Sequence changes in a minibinder against a winged helix-turn-helix regulator

The target is a winged helix-turn-helix transcriptional regulator from Rhodospirillales, or possibly one domain of it.

Target sequence: MVSRALAEQYQARFGLSIPEWRVMANLGRAAPMSANEVAERTSMDKVKVSRAISRMQSAGLLKRETDPRDHRVSSLKLSARGKRIYDKIAPMALAWEQEFLSVLSEREIAAFDKILAKLDKRIRE

Starting binder sequence: PPPPSPSERPRRRRLFKFFFALADRLEAVITGDEDADAADANASAEDARINANAAAVLEKLKKLPPEQKKRILKILYNFGHLFQAAEIRDARQ

This is the structural model for those sequences.
Amino acid sequence: MVSRALAEQYQARFGLSIPEWRVMANLGRAAPMSANEVAERTSMDKVKVSRAISRMQSAGLLKRETDPRDHRVSSLKLSARGKRIYDKIAPMALAWEQEFLSVLSEREIAAFDKILAKLDKRIRE
Amino acid sequence: PPPPSPSERPRRRRLFKFFFALADRLEAVITGDEDADAADANASAEDARINANAAAVLEKLKKLPPEQKKRILKILYNFGHLFQAAEIRDARQ
Repeated sequence: MVSRALAEQYQARFGLSIPEWRVMANLGRAAPMSANEVAERTSMDKVKVSRAISRMQSAGLLKRETDPRDHRVSSLKLSARGKRIYDKIAPMALAWEQEFLSVLSEREIAAFDKILAKLDKRIRE
Repeated sequence: PPPPSPSERPRRRRLFKFFFALADRLEAVITGDEDADAADANASAEDARINANAAAVLEKLKKLPPEQKKRILKILYNFGHLFQAAEIRDARQ
């Protein structure tokens, strides 16, 4: 087992909870987006998304912008500070992935991929 | 490692969404948060299937001893992060 979970690493360095990182990762990948789009992409319930967004706003990590085509719509994006933190965690997550998988042989990774394909088929049905 | 192929990207997204959704539900059971059982009535069809599958698996996990639930919770969040890593890799190319 990996000696340290990824969430423990980004919590220790940046104080982010798992819900906050899940929001940040989506905004870092594909901003701007509405809170509803974040909820859909993360499969988080809307109350959990709202709490994470509120904490991130209070910490100066994201901004709201009004959609110029429809003033009733607001979109979320990372602030400059939020983007810098995302850019630090993203390579941490990729390094963690390599270390986490390093306990598996190539044969075991191939078998795992086949198992995941079966599970994915069930999710889609 | 090379980026996942285009056919693998939707699969990995569905998987991290599933593992995170299941982990969220199991955490709510462990902490006693009743509101975490509510389904989002406005979810897309894909999200509804992911959430329904997570709810079905949760029913089996509820029967486990508390220490086992906590160990499984950690594993589920790690799998969520594992499959999310591919999406982070794609975004950085």

All structures and binding effects described here come from computation, and none has been measured.

Candidate 1 changes the binder by R49A+L82E. R49, in helix 2, hydrogen-bonds to the backbone of target R124, and L82, in helix 3, rests against target W96, F100 and L101. Predicted affinity is much lower. A49 makes no lasting contact, while E82 loses target L101 and lies near target E97. An acid is probably costly among hydrophobic groups and beside another negative charge, though the lost hydrogen bond may also matter.

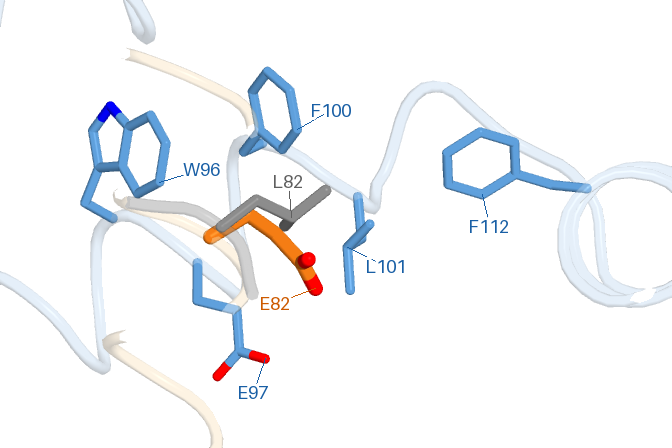
L82E with target W96, E97, F100 and L101; in close-ups the old side chain is gray, the new one orange and target residues blue. Here and below, any dashes link polar atoms that lie close in one sampled model; only those that persist from model to model count as bonds in the text.

Candidate 2 is F16L+L82Q+Q84N+A85S. Besides replacing L82, it alters F16, which grazes target R41; Q84, hydrogen-bonded to target W21; and A85, which contacts target E97. Computed binding goes down sharply. No reliable complex emerges, so any explanation is tentative, but helix 3 may tolerate the added polarity poorly.

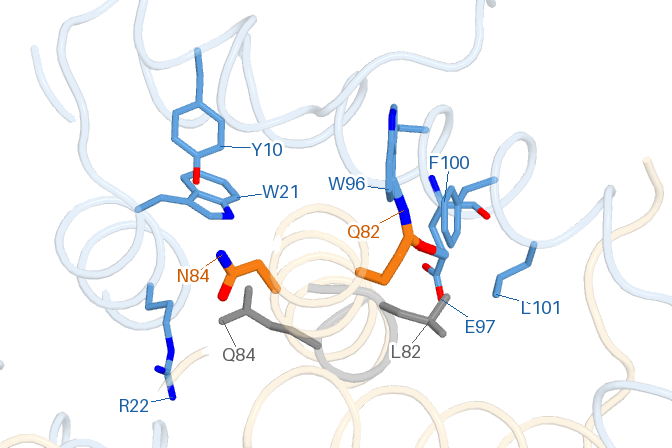
L82Q and Q84N with target W21, W96, F100 and L101.

Candidate 3, D40G+L82N, pairs another replacement of L82 with one at loop residue D40, which brushes target K46. It comes out behind in the prediction. G40 has no persistent contact, and N82 keeps target W96 and F100 but misses L101. Even an uncharged amide seems a poor match for this hydrophobic patch.

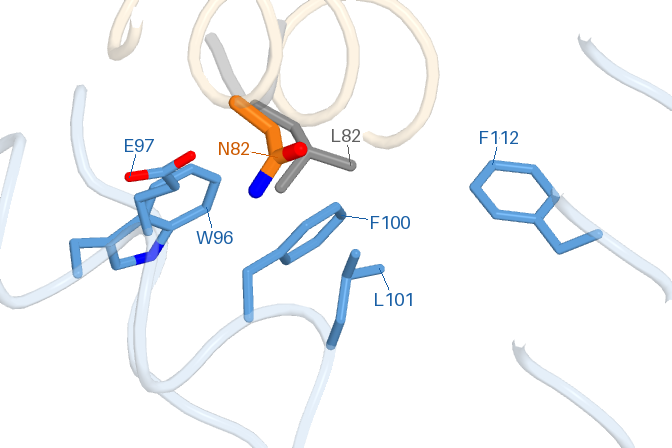
L82N with target W96, F100 and L101.

Candidate 4 carries D24E+N51Q. D24, in helix 1, forms salt bridges with target R22 and K48, whereas N51, in helix 2, has no regular partner. The design is inferior by the score. Q51 gains a hydrogen bond to the backbone of target S43, but E24 pairs only with R22. The shorter aspartate may fit better between the basic side chains.

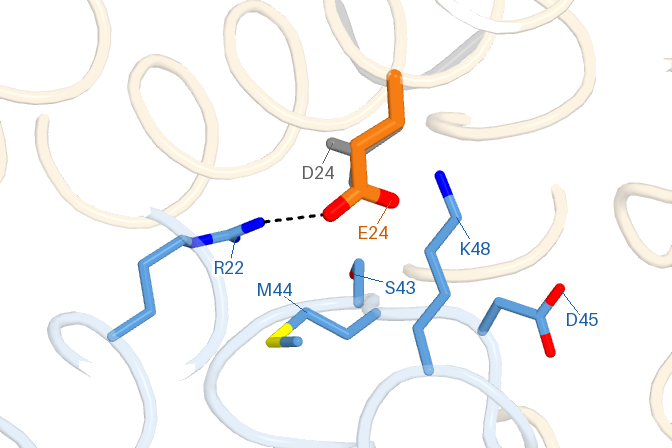
D24E with target R22 and K48.

Candidate 5, D24L+R49A+R92Q, replaces that bridging aspartate, the arginine bonded to target R124, and R92, which pairs with target D87 and lies on A90. Predicted affinity is far lower, and the binder has no dependable placement. Removing these polar anchors together is a plausible cause.

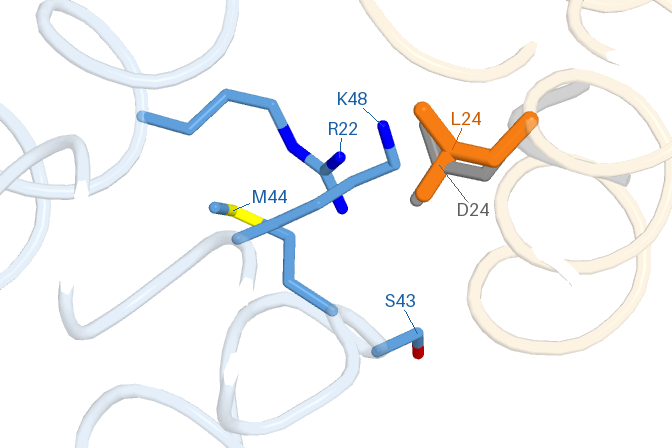
D24L with target R22 and K48.

Candidate 6 combines N51Q+E87L. N51 has no regular partner, and E87, in helix 3, forms a salt bridge with target R29. Computed binding goes up, making this the best design so far, and both changes are carried forward. Q51 again bonds to the backbone of target S43, probably thanks to its longer reach. L87 still lies against R29, so that salt bridge appears dispensable. Because N51Q also occurs in candidate 4, D24E is the likelier cause of that earlier loss.

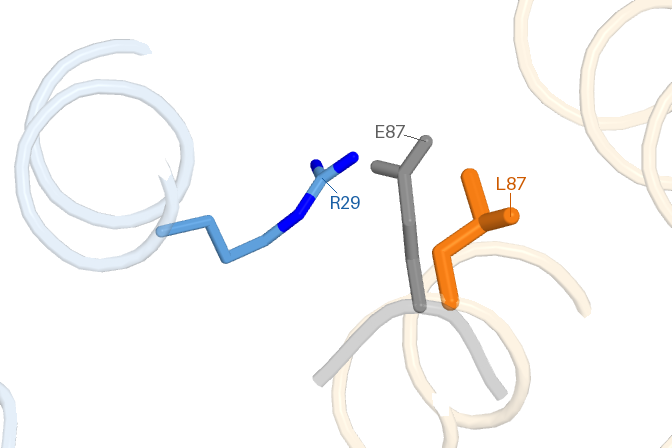
E87L with target R29.

Candidate 7 is R12Q+Y77A+L82I+L87F. R12 skims target D113, Y77 rests on target I18, L87 meets target R29, and L82 now reaches target F112 as well as W96, F100 and L101. The design falls far behind in the prediction, with no credible binding mode. Losing the tyrosine ring or branching residue 82 closer to the backbone could each spoil the fit.

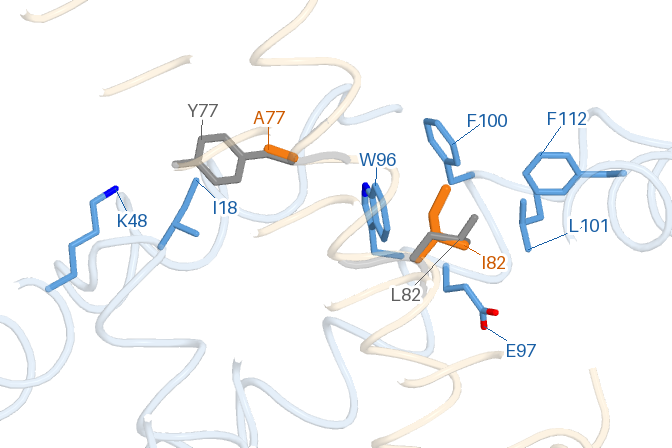
L82I and Y77A with target I18, W96, F100, L101 and F112.

Candidate 8 introduces L15H+D24K+E27H+A91E. L15 sits on target L116 and D120, D24 pairs with target R22 and K48, E27 also pairs with K48, and A91 contacts target R29. Computed binding goes down steeply, and the placement is uncertain. Replacing both acids, one with lysine, probably turns attraction to the basic patch into repulsion.

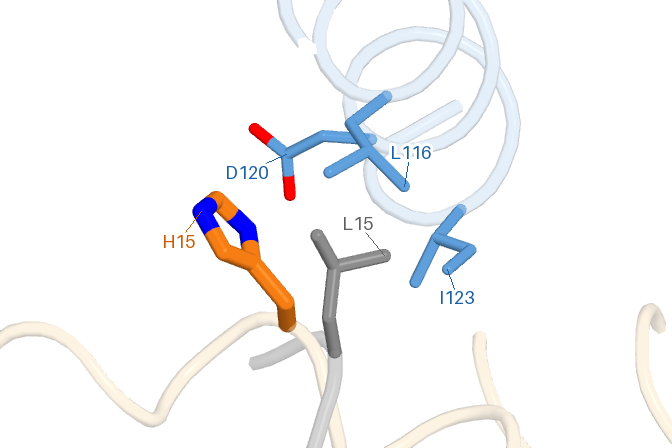
L15H, laid onto the earlier design's pose, with target L116, D120 and I123.

Candidate 9 is R11E+S44D+R49A+Q51R. R11 forms a salt bridge with target D113, S44 lies at the edge of target E40, and R49 and Q51 bond to the target backbone at R124 and S43, respectively. Predicted affinity is lower. R51 preserves its bond, but E11 and A49 lose those interactions, and D44 puts a negative charge near E40. Poorer charge matching is a likely contributor.

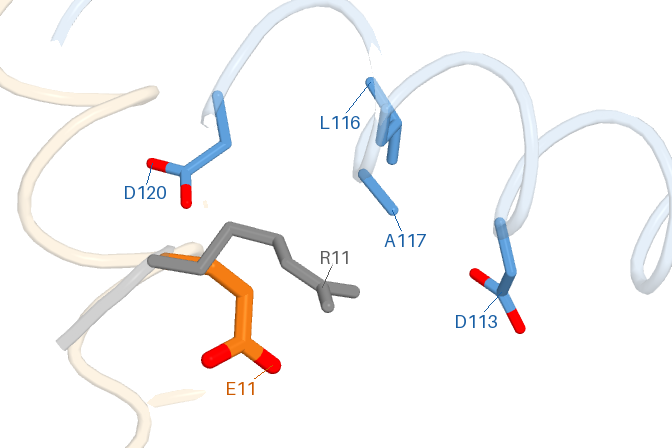
R11E with target D113, A117 and D120.

Candidate 10, L15F+F20V+L82E, alters the leucine on target L116, the phenylalanine on target R22 and the leucine in the W96 patch of the target. It is greatly inferior by the score and yields no trustworthy complex. Glutamate at 82 is again suspect, although the helix 1 changes may add to the damage.

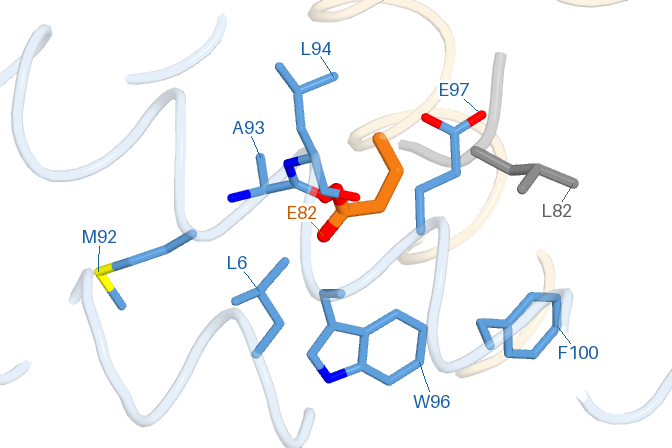
L82E with target W96, E97 and F100.

Candidate 11 carries K17R+N78F+A86S. K17 bonds to the backbone of target E40 and contacts R41 and S43, N78 lies on target W96, and A86 just reaches target E97. Computed binding goes down markedly. R17 adds a hydrogen bond to target S43 and F78 spreads onto target S3 and F100, but binder L82 loses target F100, L101 and F112. The new ring may crowd the leucine out of its site.

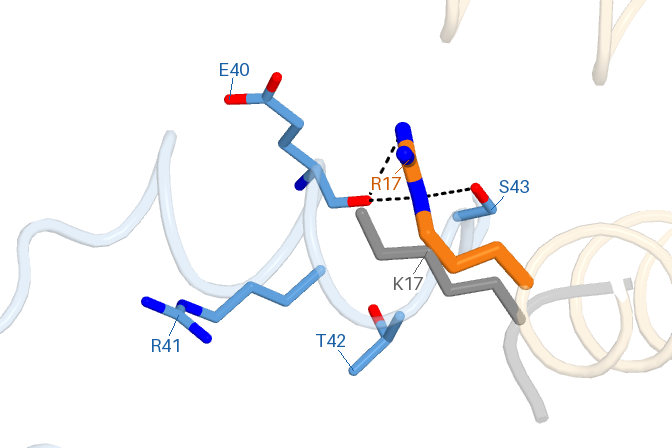
K17R with target E40, R41 and S43.

Candidate 12 is R14I+L15M+H81Q+L87R. R14 pairs with target D120, L15 sits on target L116, and L87 meets target R29. H81 fits among target L6, I18 and W96 and hydrogen-bonds to Y10. Predicted affinity is much lower. M15 keeps its contacts and Q81 keeps the hydrogen bond while losing I18. I14 gives up the salt bridge and R87 faces the like charge of R29, so electrostatics may explain much of the drop.

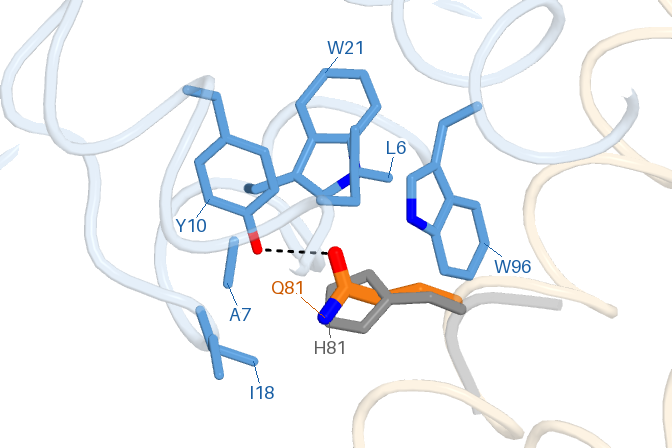
H81Q with target L6, Y10, I18 and W96.

Candidate 13 makes F20D+A21L+D47E. F20 rests on target R22, A21 grazes target S43, and D47 lies near the like charge of target E40. It comes out well behind in the prediction, without a settled binding mode. Target R22 may favor an aromatic face here over another acid, or leucine may be too bulky at 21.

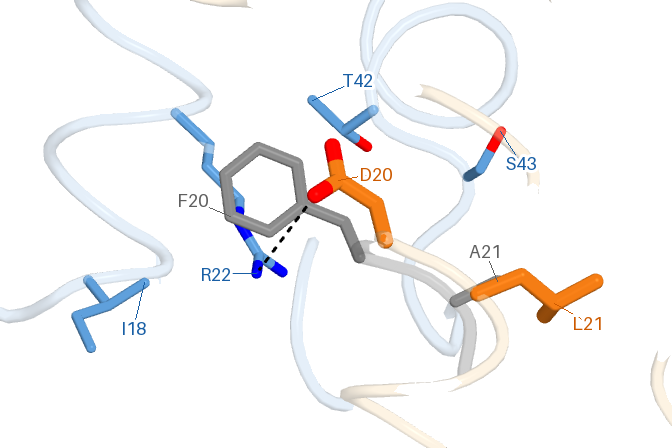
F20D and A21L with target R22 and S43.

Candidate 14, F20Y+L82M+R92N, revisits the ring on target R22, the leucine in the hydrophobic patch and the arginine on target A90. Computed binding is essentially unchanged, and the changes are not kept. Y20 stays on R22, M82 holds target F100, L101 and F112 but not W96, and N92 only brushes target L94. Preserving the ring and a flexible hydrophobic side chain probably preserves the fit.

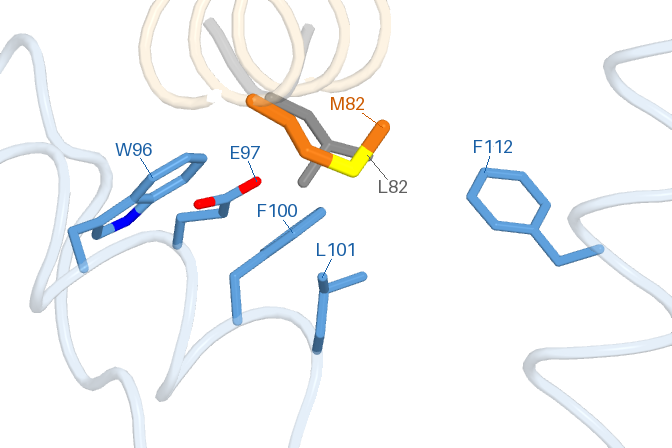
L82M with target W96, F100, L101 and F112.

Candidate 15 is D47N+N53H+N78D. D47 sits near target E40, N53 bonds to the backbone of target I123, and N78 lies on target W96. The design is superior by the score and becomes the best design so far, with all its changes retained. N47 hydrogen-bonds to both the side chain and backbone of E40, plausibly turning repulsion into attraction. H53 bonds to the backbone of target R122 and leans on R122 and I123, while D78 contacts target W96 and F100. Their individual contributions cannot be separated.

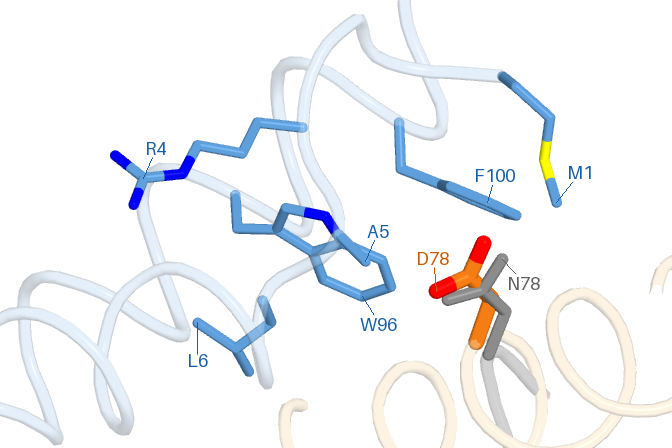
N78D with target W96 and F100.

Candidate 16 carries S7E+R12K+F16M+A36E. S7 and A36 have no stable contacts, R12 skims target D113, and F16 grazes target R41 and T42. Predicted affinity is higher, and the whole set passes into the best design so far. E7 and K12 make no steady contact, M16 remains marginal at target R41, and E36 just reaches target D45. These contacts do not explain the gain.

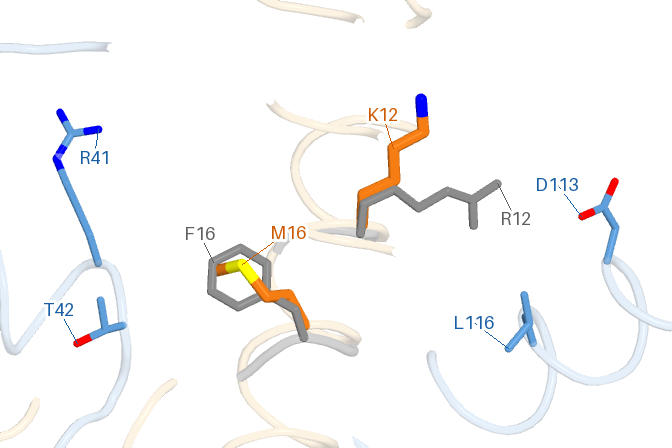
F16M and R12K with target R41, T42 and D113.

Candidate 17 is F19R+R49E+D78I+F83I. F19 lightly touches target L119, R49 bonds to target R124, D78 lies on target W96 and F100, and F83 rests on target L116. Computed binding goes down sharply, and no convincing complex forms. Losing aromatic rings beside the target's leucines may contribute, as may a larger hydrophobic residue at 78.

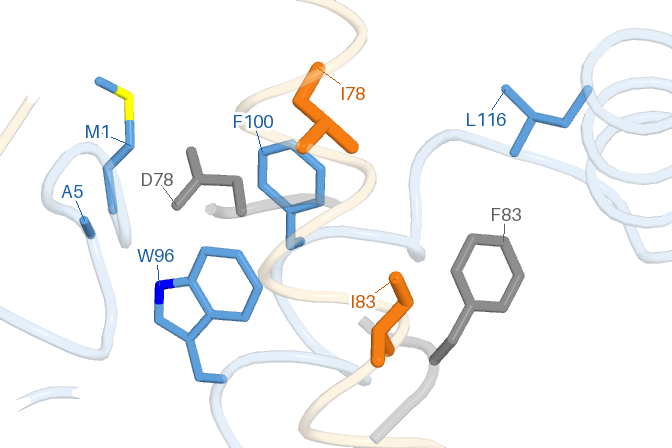
D78I and F83I with target W96, F100 and L116.

The best design overall is candidate 16, whose predicted affinity is far higher than that of the start. It carries S7E+R12K+F16M+A36E+D47N+N51Q+N53H+N78D+E87L and has a confidently modelled interface.

Final binder sequence: PPPPSPEERPRKRRLMKFFFALADRLEAVITGDEDEDAADANASAENARIQAHAAAVLEKLKKLPPEQKKRILKILYDFGHLFQAALIRDARQ

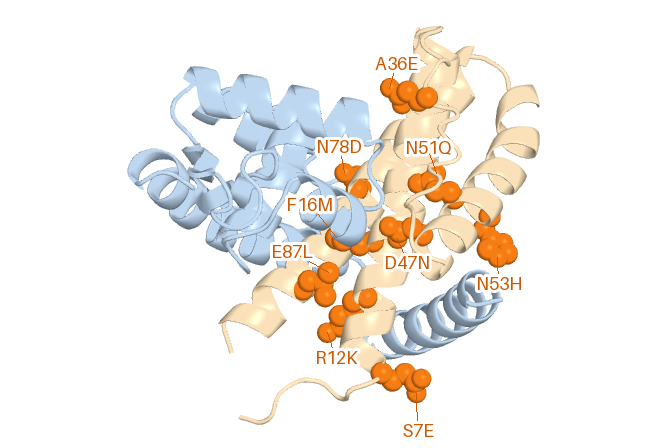
The final complex, with the target pale blue, the binder pale orange and side chains that differ from the start as orange spheres.

The predictions favor a hydrophobic anchor surrounded by well-matched polar contacts, although every candidate changes several positions at once. In binder helix 3, they favor leucine, or perhaps methionine, at 82 in the target patch of W96, F100, L101 and F112. The best design supports it with Y77 on target I18, H81 at target Y10, F83 on target L116, Q84 at target W21 and a small polar residue at 78. In helix 1, the favored pattern is arginines at 11 and 14 facing target D113 and D120, a hydrophobic residue at 15, an aromatic ring at 20, and aspartate at 24 between target R22 and K48. In helix 2, it is amides at 47 and 51 for target E40 and S43, with R49 and H53 bonding to the backbone near the target's C-terminus. The predictions argue against polar residues at 82, large hydrophobic residues at 78, replacing D24, and adding like charges beside target E40, E97 or R29.